Antibody mutations against a Deinococcus spore coat protein U/FanG domain-containing protein

Target: MGTGGGTPVPLTSARHFLPWRRGLTLVAATLVVSTLGGGAQAAVTCLLSASPLSFGAYDATRLTPTAASAPISVSCRATSLLDALTVPFQVSLGPGQGGSYAAQAMLGSPSGRLNYGLFTPLGARWGDGSDGTSTVGGAVLLPALLGSLGTTLLTVNGVIPAGQRPFAGTYSDAVTITVEF

Starting antibody Fv, numbered sequentially along each chain: VH: EVQLVESGGALVQPGRSLRLSCAASGFTFDDYVMHWVRQAPGKGLEWVSGITPDGDFTGYADSVKGRFTISRDNAKNSLYLQVNSLRAEDTALYYCVKDPFDVKSATYYPPDSDYWGQGTLVTVSS VL: DIVMTQFPLSLPVTPGEPASISCRSSQSFLNSNGLSLLDWYLQKPGQSPQLLIYLVSNRASGVPDRFSGSGSGTDFTLKISRVEAEDVGVYYCMQEHRYLTFGQGTRLEIK

Folding the sequences together gives this model.
């Protein structure tokens, strides 16, 4: 009946009335953290950290997209530096569990699919540089100080396009975040 | 290249009806939300109606709700607006507009001049 | 419904001087920390609207860098660093979060 949870329904039974109700959806991107660099004057250790990206509810009757954002942080530390150091990096996002940037989707529990995209702060599709996606470059600035520490924040923007009819349920995907120094 | 060609506008008396059409080409029509936007002579832009790619959900501005009906025929790459019970304030140039987001890939295509049609004029005059 | 309110509605400008147009949304759910689906259009006399800025700050293809957009939350701004004669027309902001809603338009004119 309508969008029955777990059961594929004929909605529609009809595509006619009002059925729906609440395709309710929520997502968190899963963090993968890594690694490391070396400075000419000191060992530099860097850490990538990210918050889950949550879209809240998806209203299938909307004619406009659902958007959300989450931060990614690249932090680097050195024991001491005689000169300031700039640690360049590139951050890429994986395609998610479905394996394709062309059709990134969250999967429902117990079933269903909801297409989405991840975007750089400038509005380009964020990925690994393949398939029309871009990576995001940046740098961490480490001052010439004892216990030098620097952090750069990036914003990932998620969009779920309007016009989808997911079954009711919770939707999620896991996206690998990779930083290269 | 994207093309949107509207037709069906005419001079009509109040209370009459018209059917506006928009023929689309140059993109995968059934991957996009589609819209009608109107502009009264000398006035600003007003969104009128929108429809999801599969046609299952529609939206209307309060000023036209109950009188206008949007529809689409994906086999013919066509968008329609049935405009009933026309009033003088419905006099406007009616544009067919492609939404920039591709529903399947979630890609935003920055629109250019082909994103909007040229419009079809509806004049309601007694 | 989201109401988009523009200021000013009429903007006479001397060529070569800067111009600034504000757009305010009636709903705060246009979140300051996320991607705001807010665009700017220019309608030159006798023409269909053309996109200037999309997603708050991105210039459309062919738009000169004297145009810039900024803002978050409920408040957005279009700036022209040096107005030229070809910039005459009506500027509209538009939100895409719930339906499409345009501001009333700002008519930019050369003094």
């Amino acid at each position: 009946m309508g969008t029955g949870g777990g059961t594929p329904v004929p909605l529609t039974s009809a595509r006619h009335f009002l059925p729906w109700r609440r395709g309710l959806t929520l997502v968190a991107a899963t963090l993968v953290v890594s690694t490391l660099g070396g400075g000419a004057q000191a060992a530099v250790t860097c850490l990538l950290s990210a918050s889950p990206l949550s879209f809240g509810a998806y209203d299938a009757t909307r004619l406009t997209p659902t958007a959300a954002s989450a931060p990614i942080s690249v932090s680097c530390r050195a024991t001491s530096l005689l000169d300031a150091l700039t640690v360049p990096f590139q951050v890429s996002l994986g395609p998610g569990q479905g394996g394709s940037y062309a059709a990134q989707a969250m999967l429902g529990s117990p079933s269903g699919r909801l297409n989405y995209g991840l975007f750089t702060p400038l509005g380009a599709r964020w990925g690994d540089g393949s398939d029309g996606t871009s990576t995001v470059g940046g740098a961490v600035l480490l001052p010439a100080l004892l216990g030098s520490l620097g952090t750069t924040l990036l914003t990932v923007n998620g969009v779920i396009p309007a016009g989808q009819r997911p079954f009711a349920g919770t939707y999620s995907d896991a996206v690998t975040i990779t930083v290269e120094f | 290249e994207v093309q949107l060609v509207e037709s069906g506008g005419a001079l009509v008396q109040p209370g009459r009806s018209l059917r506006l059409s928009c023929a689309a080409s140059g993109f995968t029509f059934d991957d996009y939300v589609m819209h009608w936007v109107r502009q009264a002579p000398g006035k600003g832009l007003e969104w009128v109606s929108g429809i999801t790619p599969d046609g299952d959900f529609t939206g209307y501005a309060d000023s036209v709700k109950g009188r206008f009906t949007i529809s689409r025929d994906n086999a013919k790459n066509s968008l329609y607006l049935q405009v009933n019970s026309l009033r003088a304030e419905d006099t406007a140039l009616y544009y067919c507009v492609k939404d920039p987001f591709d529903v399947k890939s979630a890609t935003y295509y920055p629109p250019d001049s082909d994103y909007w049609g040229q419009g079809t004029l509806v004049t309601v005059s007694s | 419904d989201i109401v988009m309110t523009q200021f000013p509605l009429s903007l006479p400008v001397t060529p070569g001087e800067p111009a600034s147009i504000s757009c305010r949304s009636s709903q705060s759910f246009l979140n300051s920390n996320g991607l705001s689906l807010l665009d700017w259009y220019l309608q030159k006399p006798g023409q269909s609207p053309q996109l200037l800025i999309y997603l708050v700050s991105n210039r459309a293809s062919g738009v000169p860098d004297r145009f810039s957009g900024s803002g978050s939350g409920t408040d957005f701004t279009l700036k022209i660093s040096r107005v030229e004669a070809e910039d005459v027309g009506v500027y509209y902001c538009m939100q895409e979060h719930r339906y499409l809603t345009f501001g009333q338009g700002t008519r930019l004119e050369i003094k």

Every structure and outcome here reflects a model's prediction, not a laboratory measurement.

1. Heavy-chain glycine 50 to isoleucine comes with light-chain arginine 98 to aspartate. The original residues graze target Leu63 and Thr64, respectively. For this pair, predicted binding is much lower. No reliable complex emerges, perhaps because isoleucine crowds Leu63.

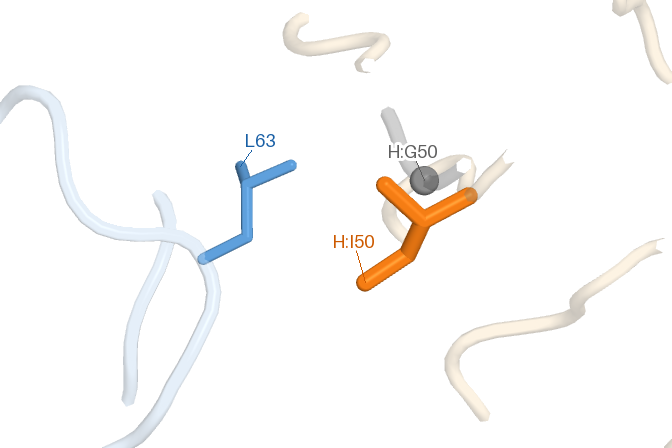
Heavy-chain glycine 50 to isoleucine near target Leu63, with old side chains gray, new ones orange and target residues blue. The close-ups each come from a single predicted structure, whose polar contacts are dashed; the description keeps to bonds found in a majority of the models.

2. The mutations are heavy-chain phenylalanine 57 to leucine, heavy-chain glycine 59 to leucine and light-chain glycine 34 to leucine. Phe57 rests on target Ala60, Thr61 and Arg165; Gly59 skims target Leu63, and Gly34 target Ser69 and Asn157. In the model, binding appears far worse. Docking is uncertain, leaving the cause unresolved.

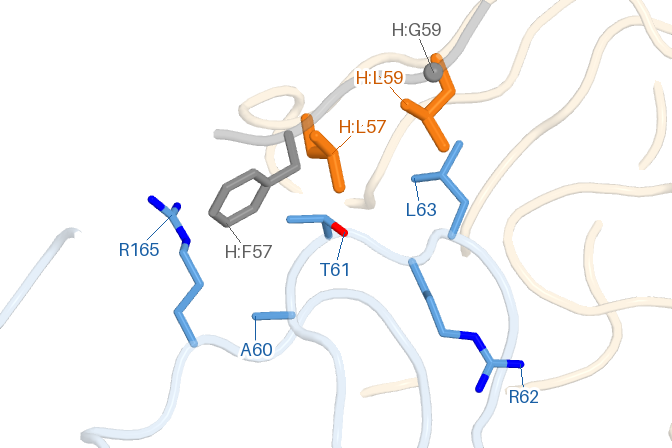
Heavy-chain phenylalanine 57 and glycine 59 to leucine, near target Ala60 through Leu63 and Arg165.

3. Heavy-chain glycine 55 to arginine accompanies light-chain leucine 37 to isoleucine. Gly55 has no consistent contact, while Leu37 lies against target Pro65. If both are applied, binding is expected to drop sharply. No dependable pose results; lost glycine flexibility or altered branching could be responsible.

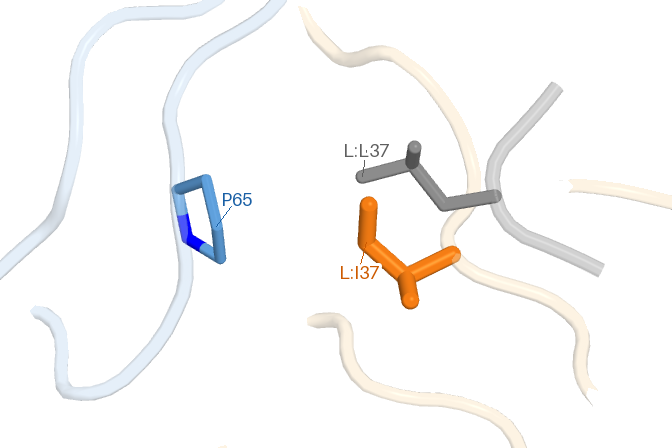
Light-chain leucine 37 to isoleucine beside target Pro65.

4. This candidate combines heavy-chain valine 103 to alanine, light-chain asparagine 58 to isoleucine and light-chain arginine 98 to aspartate. Val103 contacts target Gln164, Asn58 hydrogen-bonds to target Leu122's backbone, and Arg98 brushes target Thr64. For these mutations, predicted binding is much higher, and the candidate becomes the parent.

Ala103 touches lightly, Asp98 loses steady contact, and Ile58 settles against target Gly123. Light-chain Asn33 gains hydrogen bonds to the backbone of target Phe55 and Ser69, and heavy-chain Val33 meets target Leu63, although hydrogen bonds elsewhere disappear. The loops may seat better together. Asp98's presence here casts suspicion on Ile50 in candidate 1.

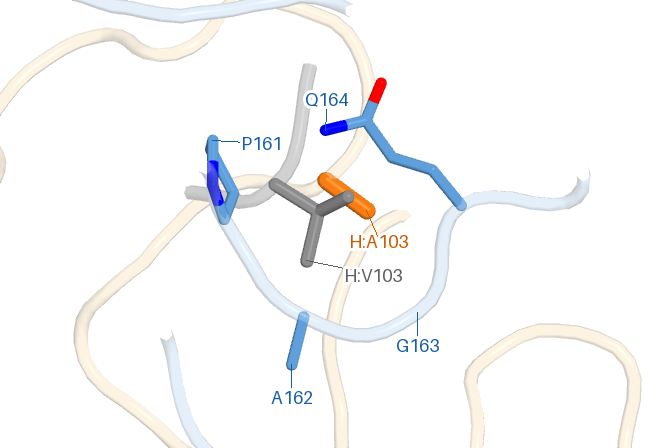
Heavy-chain valine 103 to alanine beside target Pro161 through Gln164.

5. Next are heavy-chain valine 33 to tyrosine, heavy-chain aspartate 56 to glutamine and light-chain tyrosine 99 to leucine. Val33 and Tyr99 flank target Leu63, and Asp56 forms a salt bridge with target Arg165. The modelled antibody appears far worse at binding. It finds no convincing placement, plausibly from reshaping Leu63's surroundings while removing a complementary charge.

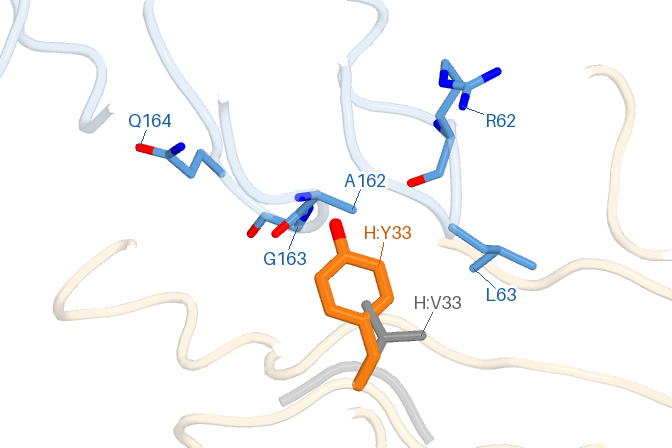
Heavy-chain valine 33 to tyrosine, overlaid on the parent's pose, near target Arg62, Leu63 and Ala162 through Gln164.

6. The heavy chain takes isoleucine 51 to histidine, phenylalanine 57 to histidine and serine 105 to arginine. Ile51 grazes target Leu63, Phe57 covers target Ala60 and Thr61, and Ser105 skims target Ala102 and Asn115. With these applied, binding is expected to fall steeply. The complex is poorly defined; polar histidines may substitute badly for hydrophobic residues.

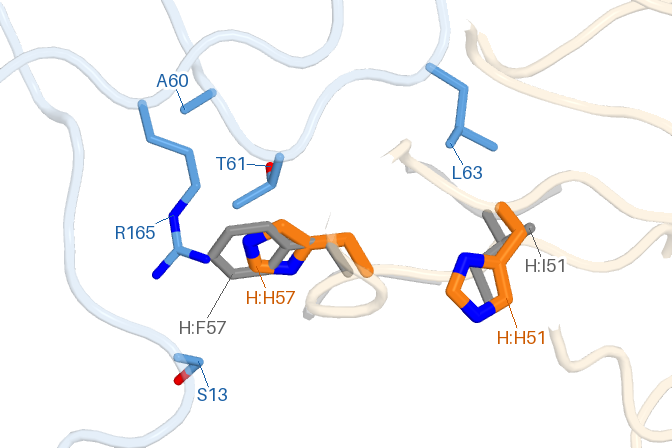
Heavy-chain phenylalanine 57 and isoleucine 51 to histidine, near target Ala60, Thr61, Leu63 and Arg165.

7. Heavy-chain aspartate 30 to serine and tyrosine 108 to proline join light-chain glutamate 96 to glycine. Asp30 lacks steady contact, and Tyr108 leans on target Phe119. Glu96 presses against target Thr64 and makes backbone hydrogen bonds with it and Arg62. For this set, predicted binding is higher, making it the parent.

Gly96 keeps those hydrogen bonds, suggesting that glutamate's side chain is dispensable. Pro108 only brushes target Phe119, Arg125 and Val159, and Ser30 stays uninvolved. Proline might stiffen its loop, but the contacts do not explain the gain.

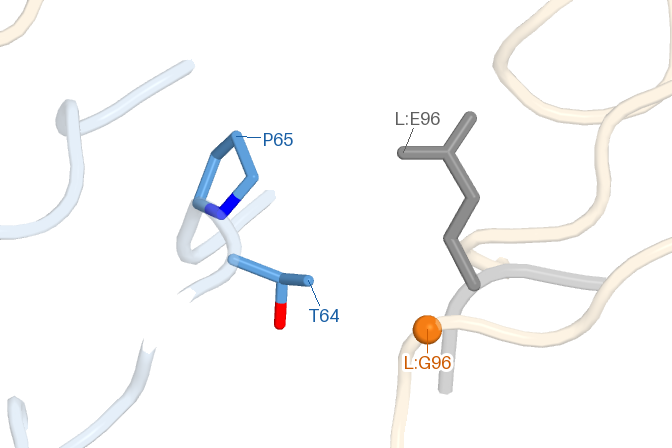
Light-chain glutamate 96 to glycine beside target Thr64 and Pro65.

8. Heavy-chain phenylalanine 57 to leucine is paired with heavy-chain proline 110 to serine. Phe57 contacts target Phe17, Ala60 and Thr61; Pro110 grazes target Gly123. In the model, binding appears worse. Leu57 meets target Trp20 and Thr61 but leaves Ala60, Ser110 disengages, and heavy-chain Val33 loses target Leu63. Leucine may cover this patch less well than a flat ring.

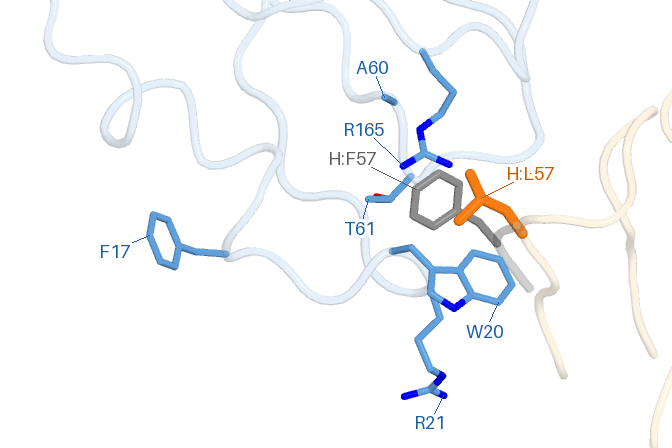
Heavy-chain phenylalanine 57 to leucine near target Phe17, Trp20, Ala60 and Thr61.

9. Heavy-chain proline 110 to isoleucine comes with light-chain leucine 35 to methionine and glycine 96 to tyrosine. Pro110 skims target Gly123, Leu35 lies along target Ala67 through Ser69 and Asn157, and Gly96 hydrogen-bonds to target Arg62 and Thr64. If these are applied, predicted binding goes down.

Met35 keeps leucine's partners. Tyr96 packs against target Thr64 and Pro65 but loses the Arg62 bond, and Ile110 makes no steady contact. Both losses involving Pro110 hint that it supports loop shape.

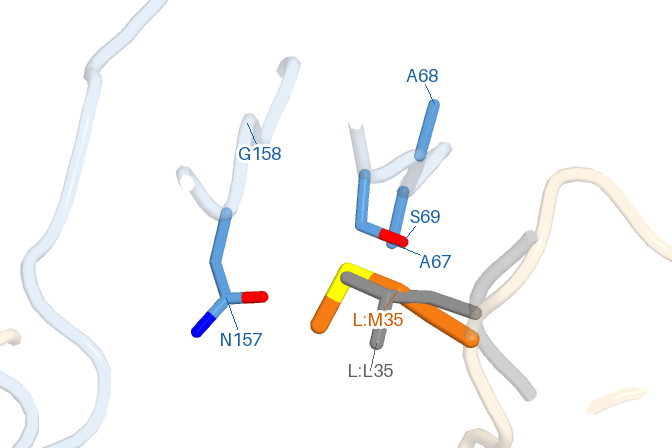
Light-chain leucine 35 to methionine beside target Ala67 through Ser69 and Asn157.

10. The light chain takes leucine 35 to isoleucine and leucine 55 to lysine. Leu35 spans target Ala67 through Ser69 and Asn157; Leu55 grazes target Ala67 and Val159. For these mutations, predicted binding is much lower. No credible pose forms, possibly because lysine brings charge to a nonpolar patch or isoleucine branches too near the backbone.

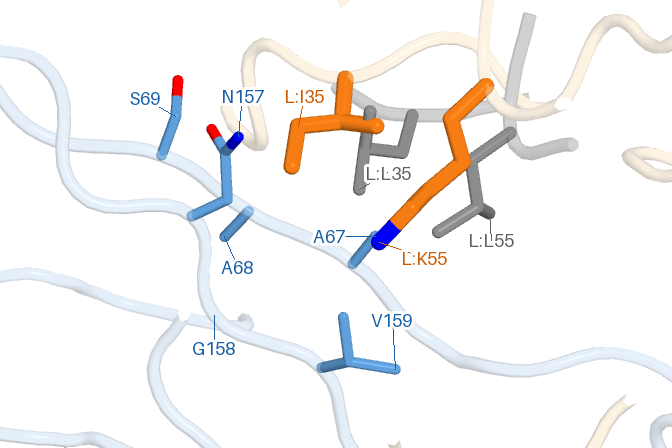
Light-chain leucine 35 to isoleucine and leucine 55 to lysine, near target Ala67 through Ser69 and Asn157 through Val159.

11. The heavy chain takes glycine 50 to leucine and proline 108 to tryptophan. Gly50 lightly touches target Leu63, and Pro108 target Phe119, Arg125 and Val159. Modelled binding appears far worse, with no trustworthy placement. Since position 108 previously accommodates tyrosine, crowding at position 50 is the likelier cause, echoing candidate 1.

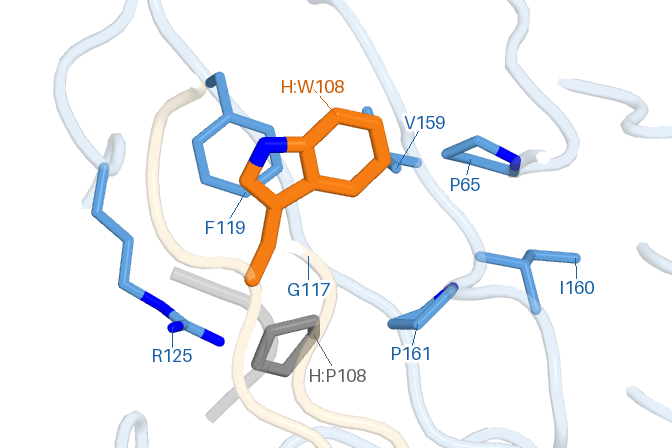
Heavy-chain proline 108 to tryptophan, overlaid on the parent's pose, near target Phe119, Arg125 and Val159.

12. The heavy-chain mutations are phenylalanine 57 to tyrosine, lysine 104 to aspartate and serine 105 to threonine. Phe57 contacts target Phe17, Ala60 and Thr61; the others brush target Asn115. With these applied, binding is expected to stay about flat, so the parent remains. Tyr57 keeps Ala60 and Thr61, Asp104 still brushes Asn115, and Thr105 gains a backbone hydrogen bond with target Arg125. Retaining the ring probably preserves the fit.

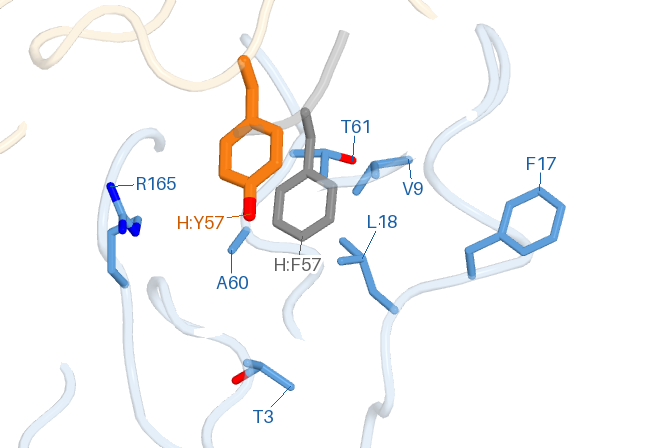
Heavy-chain phenylalanine 57 to tyrosine near target Phe17, Ala60, Thr61 and Arg165.

13. The light chain takes serine 32 to glycine and glycine 34 to arginine. Ser32 has no regular partner, and Gly34 skims target Ser69. For this pair, predicted binding is higher, and both carry forward.

Gly32 remains free, while Arg34 hydrogen-bonds to target Phe55's backbone. Heavy-chain Asp54 gains a salt bridge with target Arg165, and heavy-chain Ala103 a backbone hydrogen bond with target Asn115. Arginine's long reach plausibly helps, though glycine may contribute by relaxing the loop.

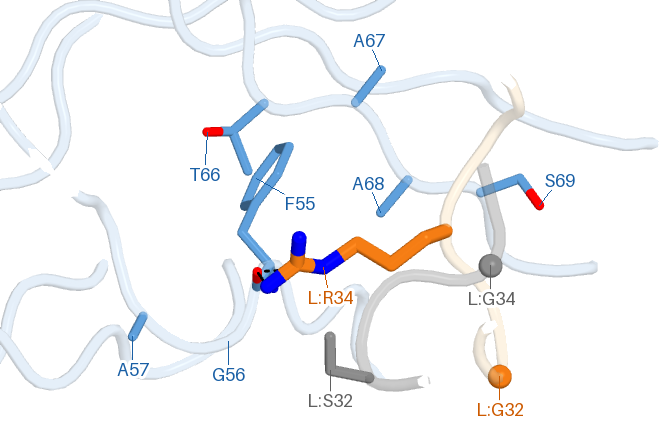
Light-chain glycine 34 to arginine and serine 32 to glycine, near target Phe55 and Ser69.

14. Light-chain histidine 97 to asparagine accompanies light-chain leucine 100 to proline. His97 makes a backbone hydrogen bond with target Arg62, and Leu100 rests on target Thr64. In the model, binding appears worse. Asn97 keeps the bond, but Pro100 hardly reaches Thr64. Lost packing or an altered loop shape could account for this.

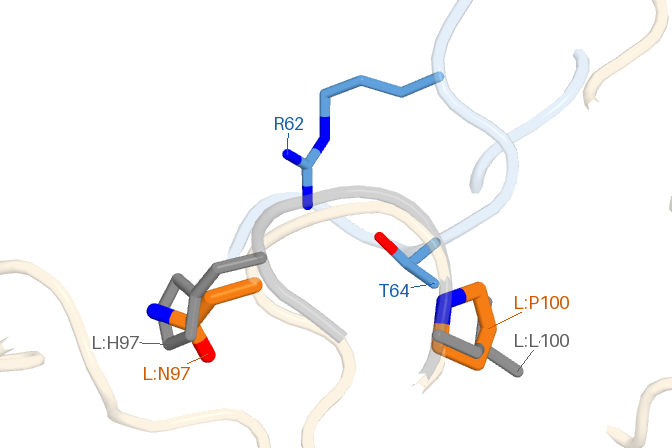
Light-chain histidine 97 to asparagine and leucine 100 to proline, beside target Arg62 and Thr64.

15. Heavy-chain phenylalanine 57 to tyrosine joins light-chain histidine 97 to asparagine and tyrosine 99 to glutamate. Phe57 contacts target Leu18, Ala60 and Thr61, His97 bonds to target Arg62, and Tyr99 grazes target Leu63 and Thr64. If these are applied, predicted binding drops sharply. Tyr57 exchanges Leu18 for target Arg22, Asn97 loses the hydrogen bond, and Glu99 leaves Leu63, suggesting a loosened hold on this target loop.

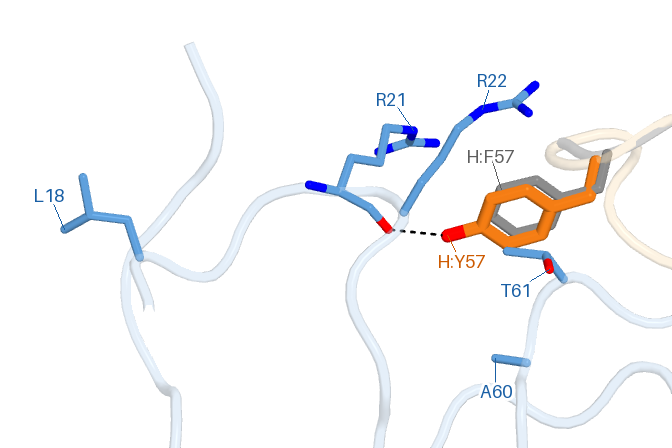
Heavy-chain phenylalanine 57 to tyrosine near target Leu18, Arg22, Ala60 and Thr61.

16. Heavy-chain phenylalanine 57 to tyrosine and serine 105 to threonine come with light-chain histidine 97 to asparagine. Phe57 and His97 start as in candidate 15; Ser105 brushes target Ala102 and Asn115. For this combination, predicted binding is much lower. Tyr57 trades target Leu18 for Pro8 and Arg165, Thr105 touches lightly, and heavy-chain Ala103 loses its hydrogen bond. Asn97 retains its bond yet recurs in weaker candidates, making it a suspect.

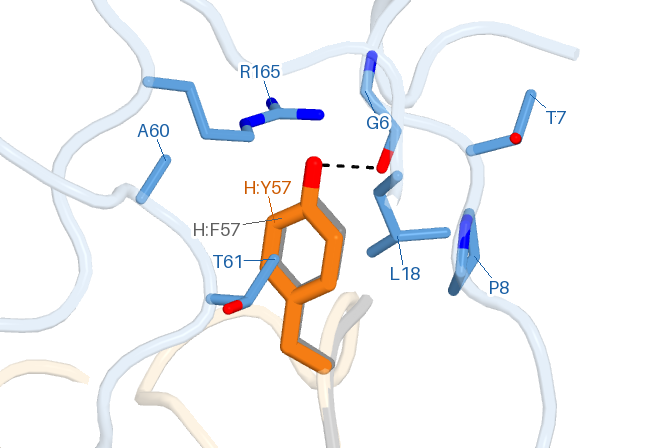
Heavy-chain phenylalanine 57 to tyrosine, with the parent overlaid on the new pose, near target Pro8, Leu18, Ala60, Thr61 and Arg165.

17. The heavy chain takes aspartate 56 to glutamate, phenylalanine 57 to tyrosine and serine 105 to threonine. Asp56 forms a salt bridge with target Arg165; the others start as in candidate 16. Modelled binding appears essentially no better or worse, and the parent stays.

Glu56 touches Arg165 without the bridge, Tyr57 contacts target Ala60, Thr61 and Arg165, and Thr105 makes a backbone hydrogen bond with target Arg125. Tolerance of Tyr57 and Thr105 here further implicates Asn97 in candidate 16, although the contacts do not show why.

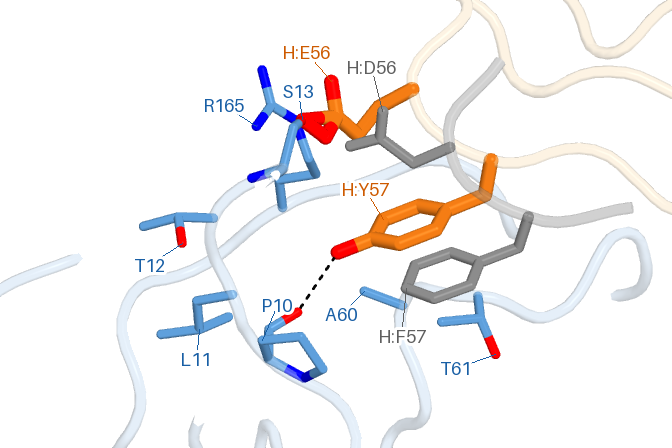
Heavy-chain phenylalanine 57 to tyrosine and aspartate 56 to glutamate, near target Ala60, Thr61 and Arg165.

Candidate 13 is the best overall, with a confidently modelled interface and much better predicted binding than the start. It accumulates the mutations of candidates 4, 7 and 13.

Final sequence: VH: EVQLVESGGALVQPGRSLRLSCAASGFTFSDYVMHWVRQAPGKGLEWVSGITPDGDFTGYADSVKGRFTISRDNAKNSLYLQVNSLRAEDTALYYCVKDPFDAKSATPYPPDSDYWGQGTLVTVSS VL: DIVMTQFPLSLPVTPGEPASISCRSSQSFLNGNRLSLLDWYLQKPGQSPQLLIYLVSIRASGVPDRFSGSGSGTDFTLKISRVEAEDVGVYYCMQGHDYLTFGQGTRLEIK

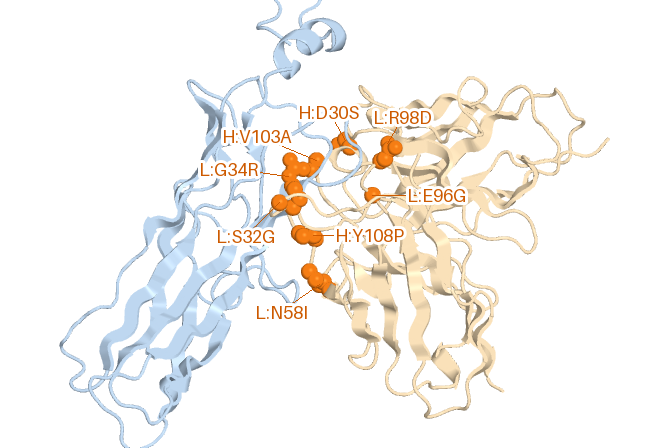
The final complex, with the target pale blue, the antibody pale orange and mutated side chains as orange spheres.

For target Ala60 through Pro65, the predictions favor close nonpolar packing: heavy-chain Val33 and Trp47 around Leu63, Phe101 on Pro65, and phenylalanine or tyrosine at heavy-chain 57. Light-chain Gly96 and His97 add backbone hydrogen bonds, and Leu100 covers target Thr64.

Along target Ala67 through Ser69, they favor light-chain Leu35, with the polar Asn33 and Arg34 bonding to nearby target backbone. Heavy-chain Asp54 and Asp56 complement target Arg165, although glutamate at 56 is tolerated in one combination. Compact heavy-chain Ala103, Ala106 and Pro108 suit the surface around target Asn115, Tyr116 and Phe119, while light-chain Ile58 covers target Gly123.

The predictions disfavor bulk at heavy-chain 50, leucine or histidine at heavy-chain 57, replacing heavy-chain Pro110, asparagine at light-chain 97 and lysine at light-chain 55. Each preference is inferred from mutations made in combination.